# Mutations in a minibinder against a Zobellella nucleotidyltransferase family protein

The target was a nucleotidyltransferase family protein from Zobellella.

Target sequence: MIEWSLSERELVLSLLRRHLPPEIRVSVFGSRTKAGKSRPYSDLDLLLTGPDKIPRALLFQLEEAFEQSTLPYRVDIVDAHRISPSFLAAILEDGTELDWRATA

Starting binder sequence: MKTRNLVRKDDDGNTVYMRFVQEGDEIRVYVAIENENPASDYGGSVIVRFNASEIDIDNVTDEDLQRILRIARPELAEKIRRKLQ

All structures and binding effects described here were computed, and only experiments could confirm them.

## Glu34 to Lys and Leu84 to Phe

The first candidate, with Glu34 to Lys in the binder's third strand and Leu84 to Phe in its helix, came out behind in the prediction. Glu34 had formed salt bridges with target Lys53 and Arg82, whereas lysine only grazed target Arg56. Phe84 kept the packing against target Phe87 and added Ala90, but the charge reversal probably outweighed this.

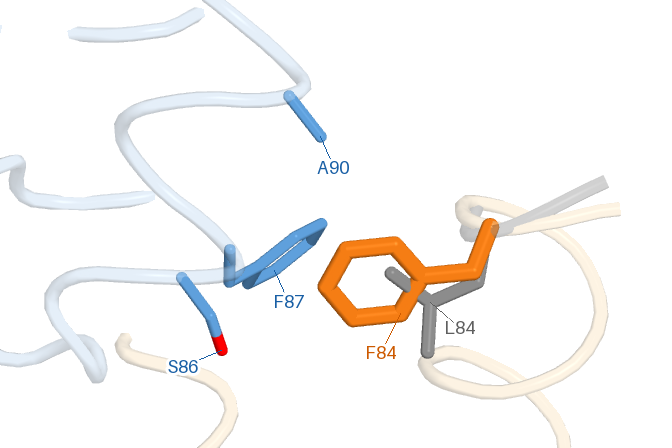
Leu84 to Phe near target Phe87 and Ala90, with the old side chain gray, the new one orange and target residues blue. Here and below, any dashes link polar atoms that lie close in one sampled model; the discussion ignores those that don't recur across predictions.

## Glu34 to Asp and Gly44 to Lys

With Glu34 to Asp and the loop mutation Gly44 to Lys, the modelled interface deteriorated sharply. No reliable pose emerged, so new contacts could not be assigned. Gly44 had lightly touched target Arg56 and Ile77, where a long side chain may not have fitted.

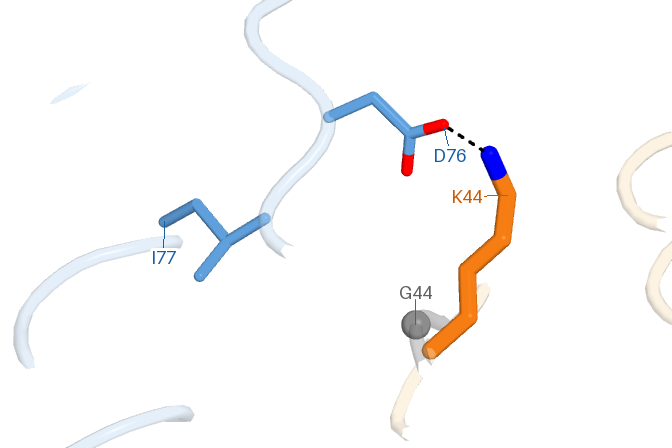
Gly44 to Lys, with target Asp76 and Ile77.

## Arg49 to Lys and Lys79 to Ala

Arg49 to Lys in the fourth strand and Lys79 to Ala in the helix were predicted to impair binding severely. Arg49 had paired with target Glu67, and Lys79 with target Asp76. Neither replacement held a stable contact, although Lys49 remained positive, so charge alone appeared insufficient there.

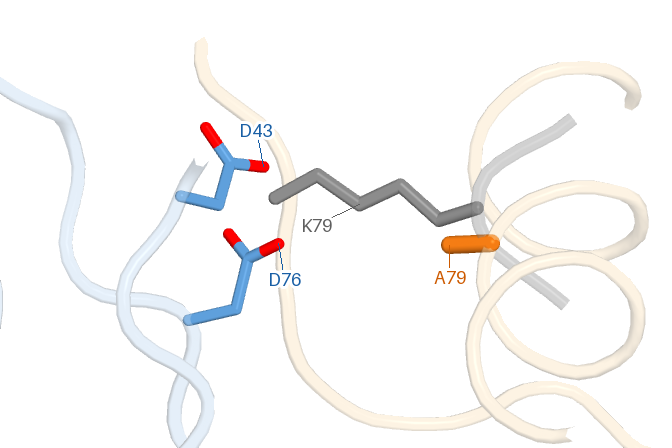
Lys79 to Ala, with target Asp43 and Asp76.

## Lys83 to Arg and Leu84 to Phe

The modelled interface deteriorated with the helix mutations Lys83 to Arg and Leu84 to Phe. Lys83 had packed against target Phe29 and Phe87 while bridging Asp45 and Asp76. Arginine lost the Asp76 bridge, perhaps because its broader tip fitted less well. Phe84, like leucine, contacted target Phe87.

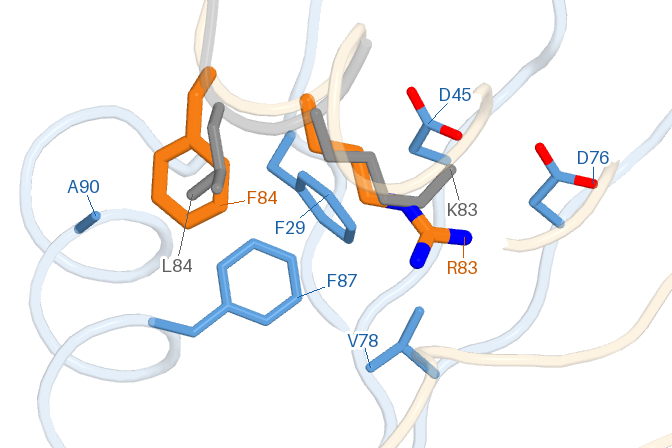
Lys83 to Arg and Leu84 to Phe, with target Phe29, Asp45, Asp76 and Phe87.

## Gly44 to His and Arg49 to Trp

Combining Gly44 to His with Arg49 to Trp left the candidate far behind in the prediction. His44 gained packing against target Val78 and Phe87, but the uncharged Trp49 found no lasting partner. Losing the salt bridge to target Glu67 was a plausible cause, as was added bulk at position 44.

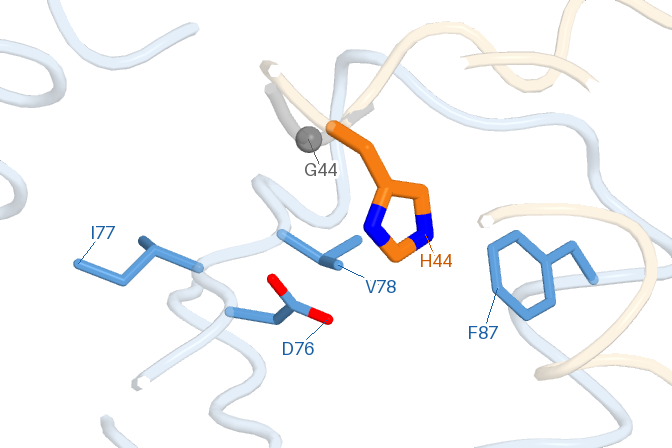
Gly44 to His, with target Ile77, Val78 and Phe87.

## Ala32 to Ile and Arg82 to Tyr

Ala32 to Ile in the third strand, with Arg82 to Tyr in the helix, was predicted to impair binding greatly. The pose was too uncertain to interpret. Branched isoleucine may have crowded the spot where alanine met target Arg56 and Phe60, and tyrosine could not reproduce the salt bridge to target Asp43.

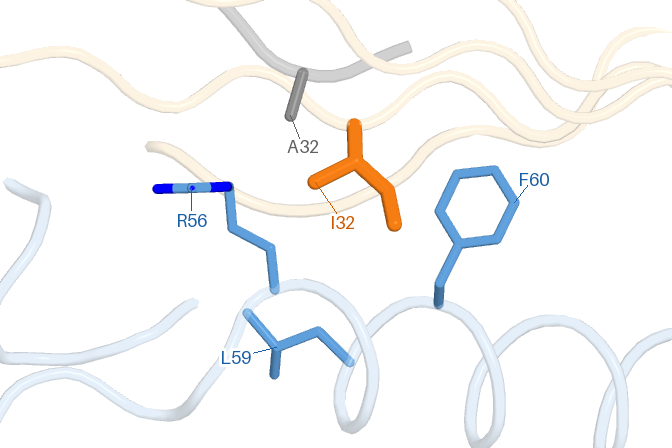
Ala32 to Ile, with target Arg56, Leu59 and Phe60.

## Ala39 to Gly and Ser40 to Tyr

The loop mutations Ala39 to Gly and Ser40 to Tyr improved the modelled interface, and this candidate became the baseline. Serine had made no persistent contact, whereas tyrosine's broad ring lay against target Ile83, Ser84 and Pro85. Gly39 gave up a marginal contact but may have let the loop adjust. Binder Asp41 gained a salt bridge to target Arg56 and a backbone hydrogen bond to target Arg82, while binder Glu34 exchanged target Lys53 for Arg56.

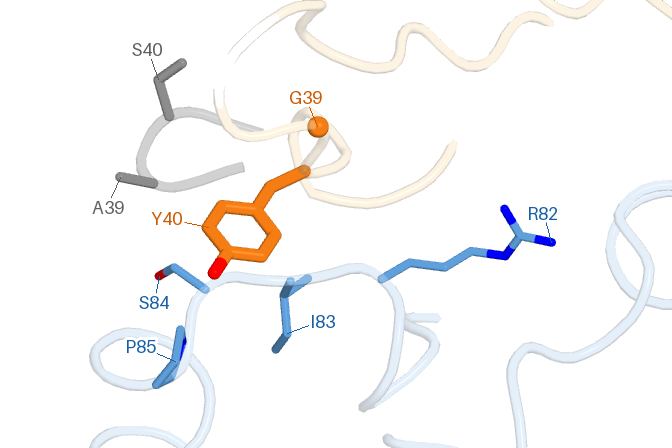
Ser40 to Tyr and Ala39 to Gly, with the old binder superimposed on the new pose, beside target Arg82, Ile83, Ser84 and Pro85.

## Arg82 to Lys and Lys83 to Glu

A candidate carrying Arg82 to Lys and Lys83 to Glu came out behind in the prediction. Lys82 lost the bridge to target Asp43. Glu83 still touched target Phe29 and Phe87, but lost both aspartate bridges and placed a probably repulsive charge near target Asp45. Binder Tyr40 also left its patch, although Tyr42 gained packing against target Val78 and Phe87.

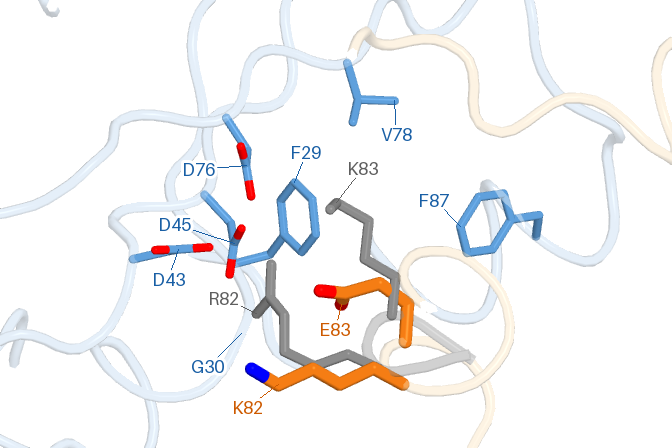
Lys83 to Glu and Arg82 to Lys, with target Phe29, Asp43, Asp45, Asp76 and Phe87.

## Arg28 to Tyr and Glu34 to Asp

The modelled interface deteriorated markedly with Arg28 to Tyr and Glu34 to Asp, both in the third strand. Tyr28 lost arginine's faint contacts with target Glu64, Glu67 and Gln68. Asp34 kept the bridge to target Arg56 and added Arg82, so local contacts explained little. Elsewhere, binder Asp41 lost its bonds to both arginines and Tyr40 lost target Pro85, suggesting a loop shift.

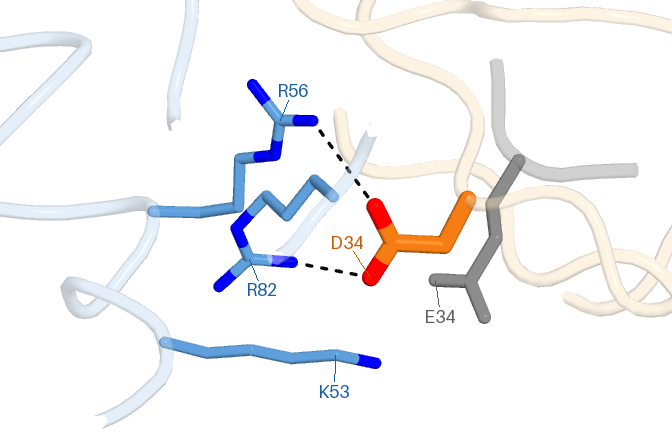
Glu34 to Asp, with target Lys53, Arg56 and Arg82.

## Glu23 to Tyr and Tyr40 to Arg

Glu23 to Tyr in the second strand and Tyr40 to Arg were together predicted to impair binding. Tyr23 turned a slight contact with target Gln68 into a hydrogen bond, but Arg40 lost the packing against target Ile83, Ser84 and Pro85. Binder Asp41 also lost its bonds, consistent with the ring having anchored the loop.

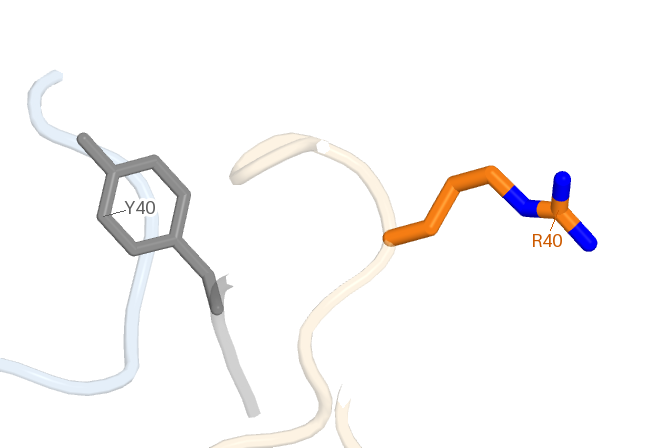
Tyr40 to Arg, with the old binder superimposed on the new pose and no target residue near enough to draw.

## Tyr30 to His and Lys79 to Arg

Tyr30 to His in the third strand, with Lys79 to Arg, came out ahead in the prediction and became the baseline. His30 preserved the packing against target Phe60, Glu63 and Glu64 and added hydrogen bonds to both glutamates, which suited a ring with two nitrogens. Arg79 kept the bridge to target Asp76 and packed against target Arg74 despite their like charges.

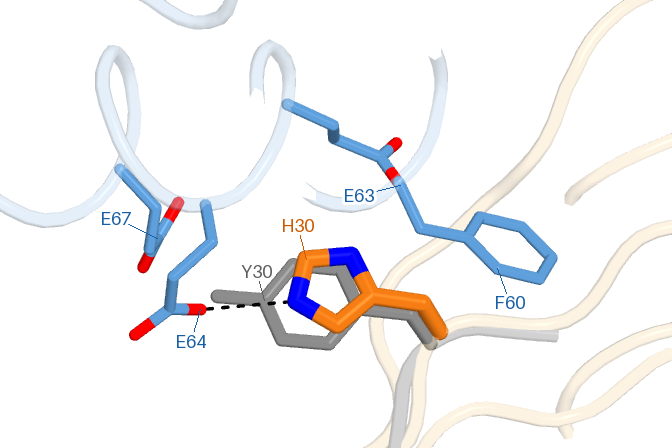
Tyr30 to His, with target Phe60, Glu63, Glu64 and Glu67.

## Arg19 to Met and Asp41 to Gly

Arg19 to Met in the second strand and Asp41 to Gly in the loop were predicted to improve binding, and both were carried forward. Arg19 had been packing against target Phe60 without a salt bridge; flexible, nonpolar methionine did so too and reached Gln61. Gly41 gave up the bridge to target Arg56 but kept the backbone hydrogen bond to target Arg82. That arginine gained a bridge from binder Glu34 and packing from Tyr40.

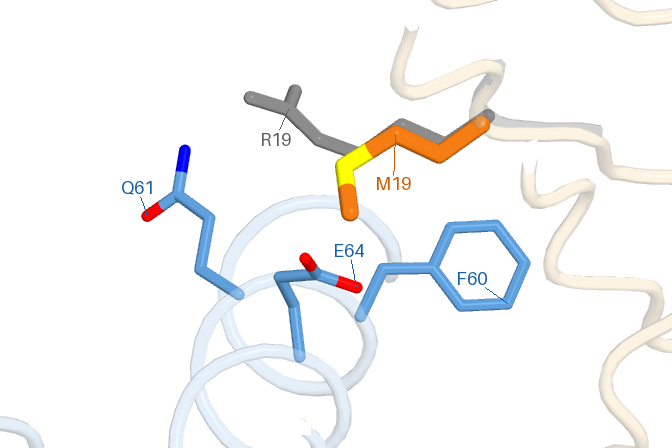
Arg19 to Met, with target Phe60, Gln61 and Glu64.

## Glu34 to Leu and Arg82 to Lys

With Glu34 to Leu and Arg82 to Lys, the modelled interface deteriorated. Leucine still packed against target Arg82 but could not form glutamate's bridges to it and Arg56, probably the larger loss. Binder Lys82 gave up only a marginal contact with target Asp43.

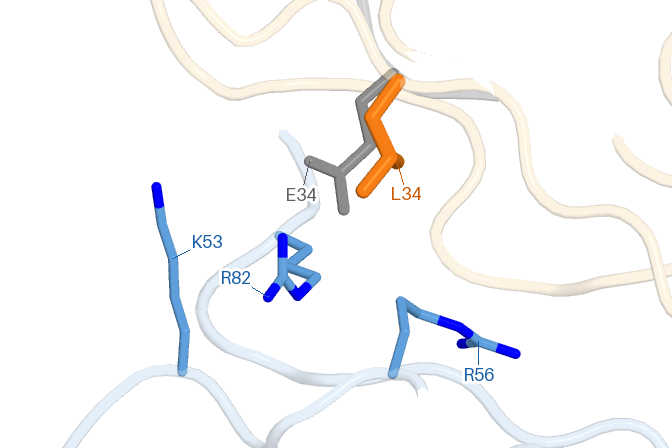
Glu34 to Leu, with target Lys53, Arg56 and Arg82.

## Tyr17 to Leu and Arg28 to Leu

The strand mutations Tyr17 to Leu and Arg28 to Leu came out behind in the prediction. Leu17 still touched target Arg56 and Phe60, though perhaps less extensively than the ring had. Leu28 traded a salt bridge with target Glu64 for packing against Glu67, probably a poor exchange on this acidic surface.

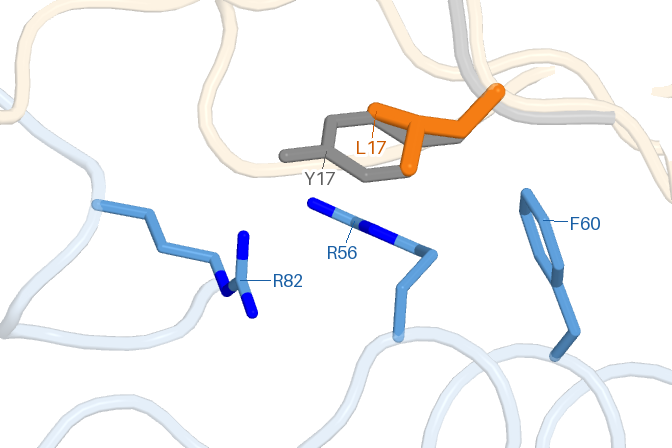
Tyr17 to Leu, with target Arg56, Phe60 and Arg82.

## Pro38 to Lys and Arg79 to Lys

Pro38 to Lys in the loop and Arg79 to Lys left predicted binding essentially unchanged, and the baseline was retained. Neither residue at position 38 engaged the target consistently. Lys79 kept the bridge to target Asp76, losing one to Asp43 but also the like-charge contact with Arg74. This hinted that His30 had contributed more than Arg79 to their joint gain.

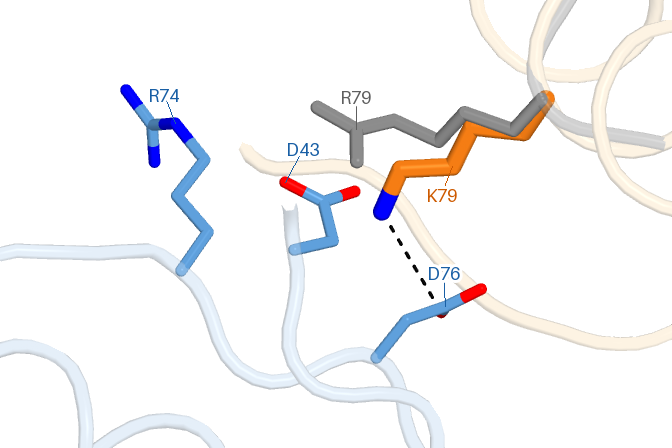
Arg79 to Lys, with target Asp43, Arg74 and Asp76.

## Ala32 to Arg and Arg82 to Lys

Ala32 to Arg with Arg82 to Lys was predicted to impair binding. Arg32 left target Arg56, packed against Leu59 and Phe60, bridged Glu63 and hydrogen-bonded to the Ile77 backbone. However, binder Met19 lost target Gln61, and Glu34 and Tyr40 stopped packing against target Arg82, suggesting that the bulk displaced neighbouring contacts. Binder Lys82 again lacked a partner.

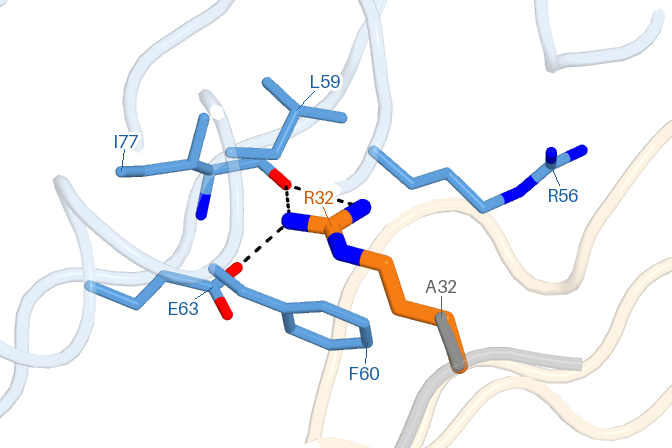
Ala32 to Arg, with target Arg56, Leu59, Phe60, Glu63 and Ile77.

## Final design and target preferences

The best design combined Arg19 to Met, Tyr30 to His, Ala39 to Gly, Ser40 to Tyr, Asp41 to Gly and Lys79 to Arg. It came out far ahead of the start in the prediction, with a confidently modelled interface.

Final binder sequence: MKTRNLVRKDDDGNTVYMMFVQEGDEIRVHVAIENENPGYGYGGSVIVRFNASEIDIDNVTDEDLQRILRIARPELAERIRRKLQ

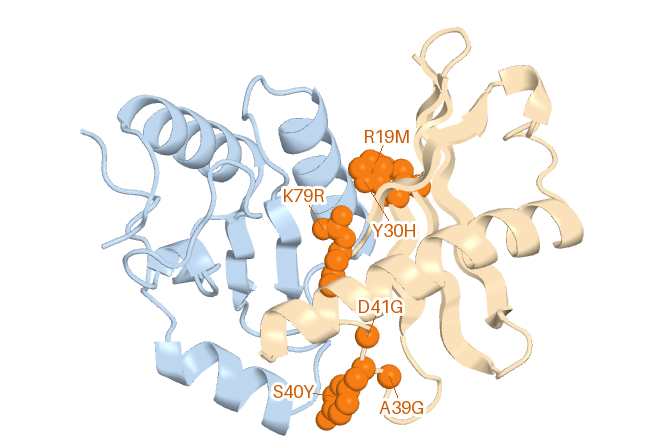
The final complex, with the target pale blue, the binder pale orange and side chains differing from the start as orange spheres.

Because mutations came in pairs, individual preferences remained inferences. The predictions favored covering target Phe60 with binder Tyr17, Met19, His30 and a small Ala32. The neighbouring target Glu63, Glu64 and Glu67 suited hydrogen-bond donors and positive charges, supplied by binder His30, Ser45, Arg28 and Arg49. Target Arg56 and Arg82 called for glutamate at binder position 34, and the target loop from Arg82 to Pro85 for an aromatic ring at 40, flanked by glycines.

In the binder helix, the predictions favored either lysine or arginine at 79, facing target Asp76, and lysine specifically at 83, bridging target Asp45 and Asp76. Binder Ile80 and Leu84 provided nonpolar cover for target Phe87. The modelled results argued against bulk at binder positions 32 and 44, charge reversal at 34 or 83, and giving up established salt bridges for extra packing.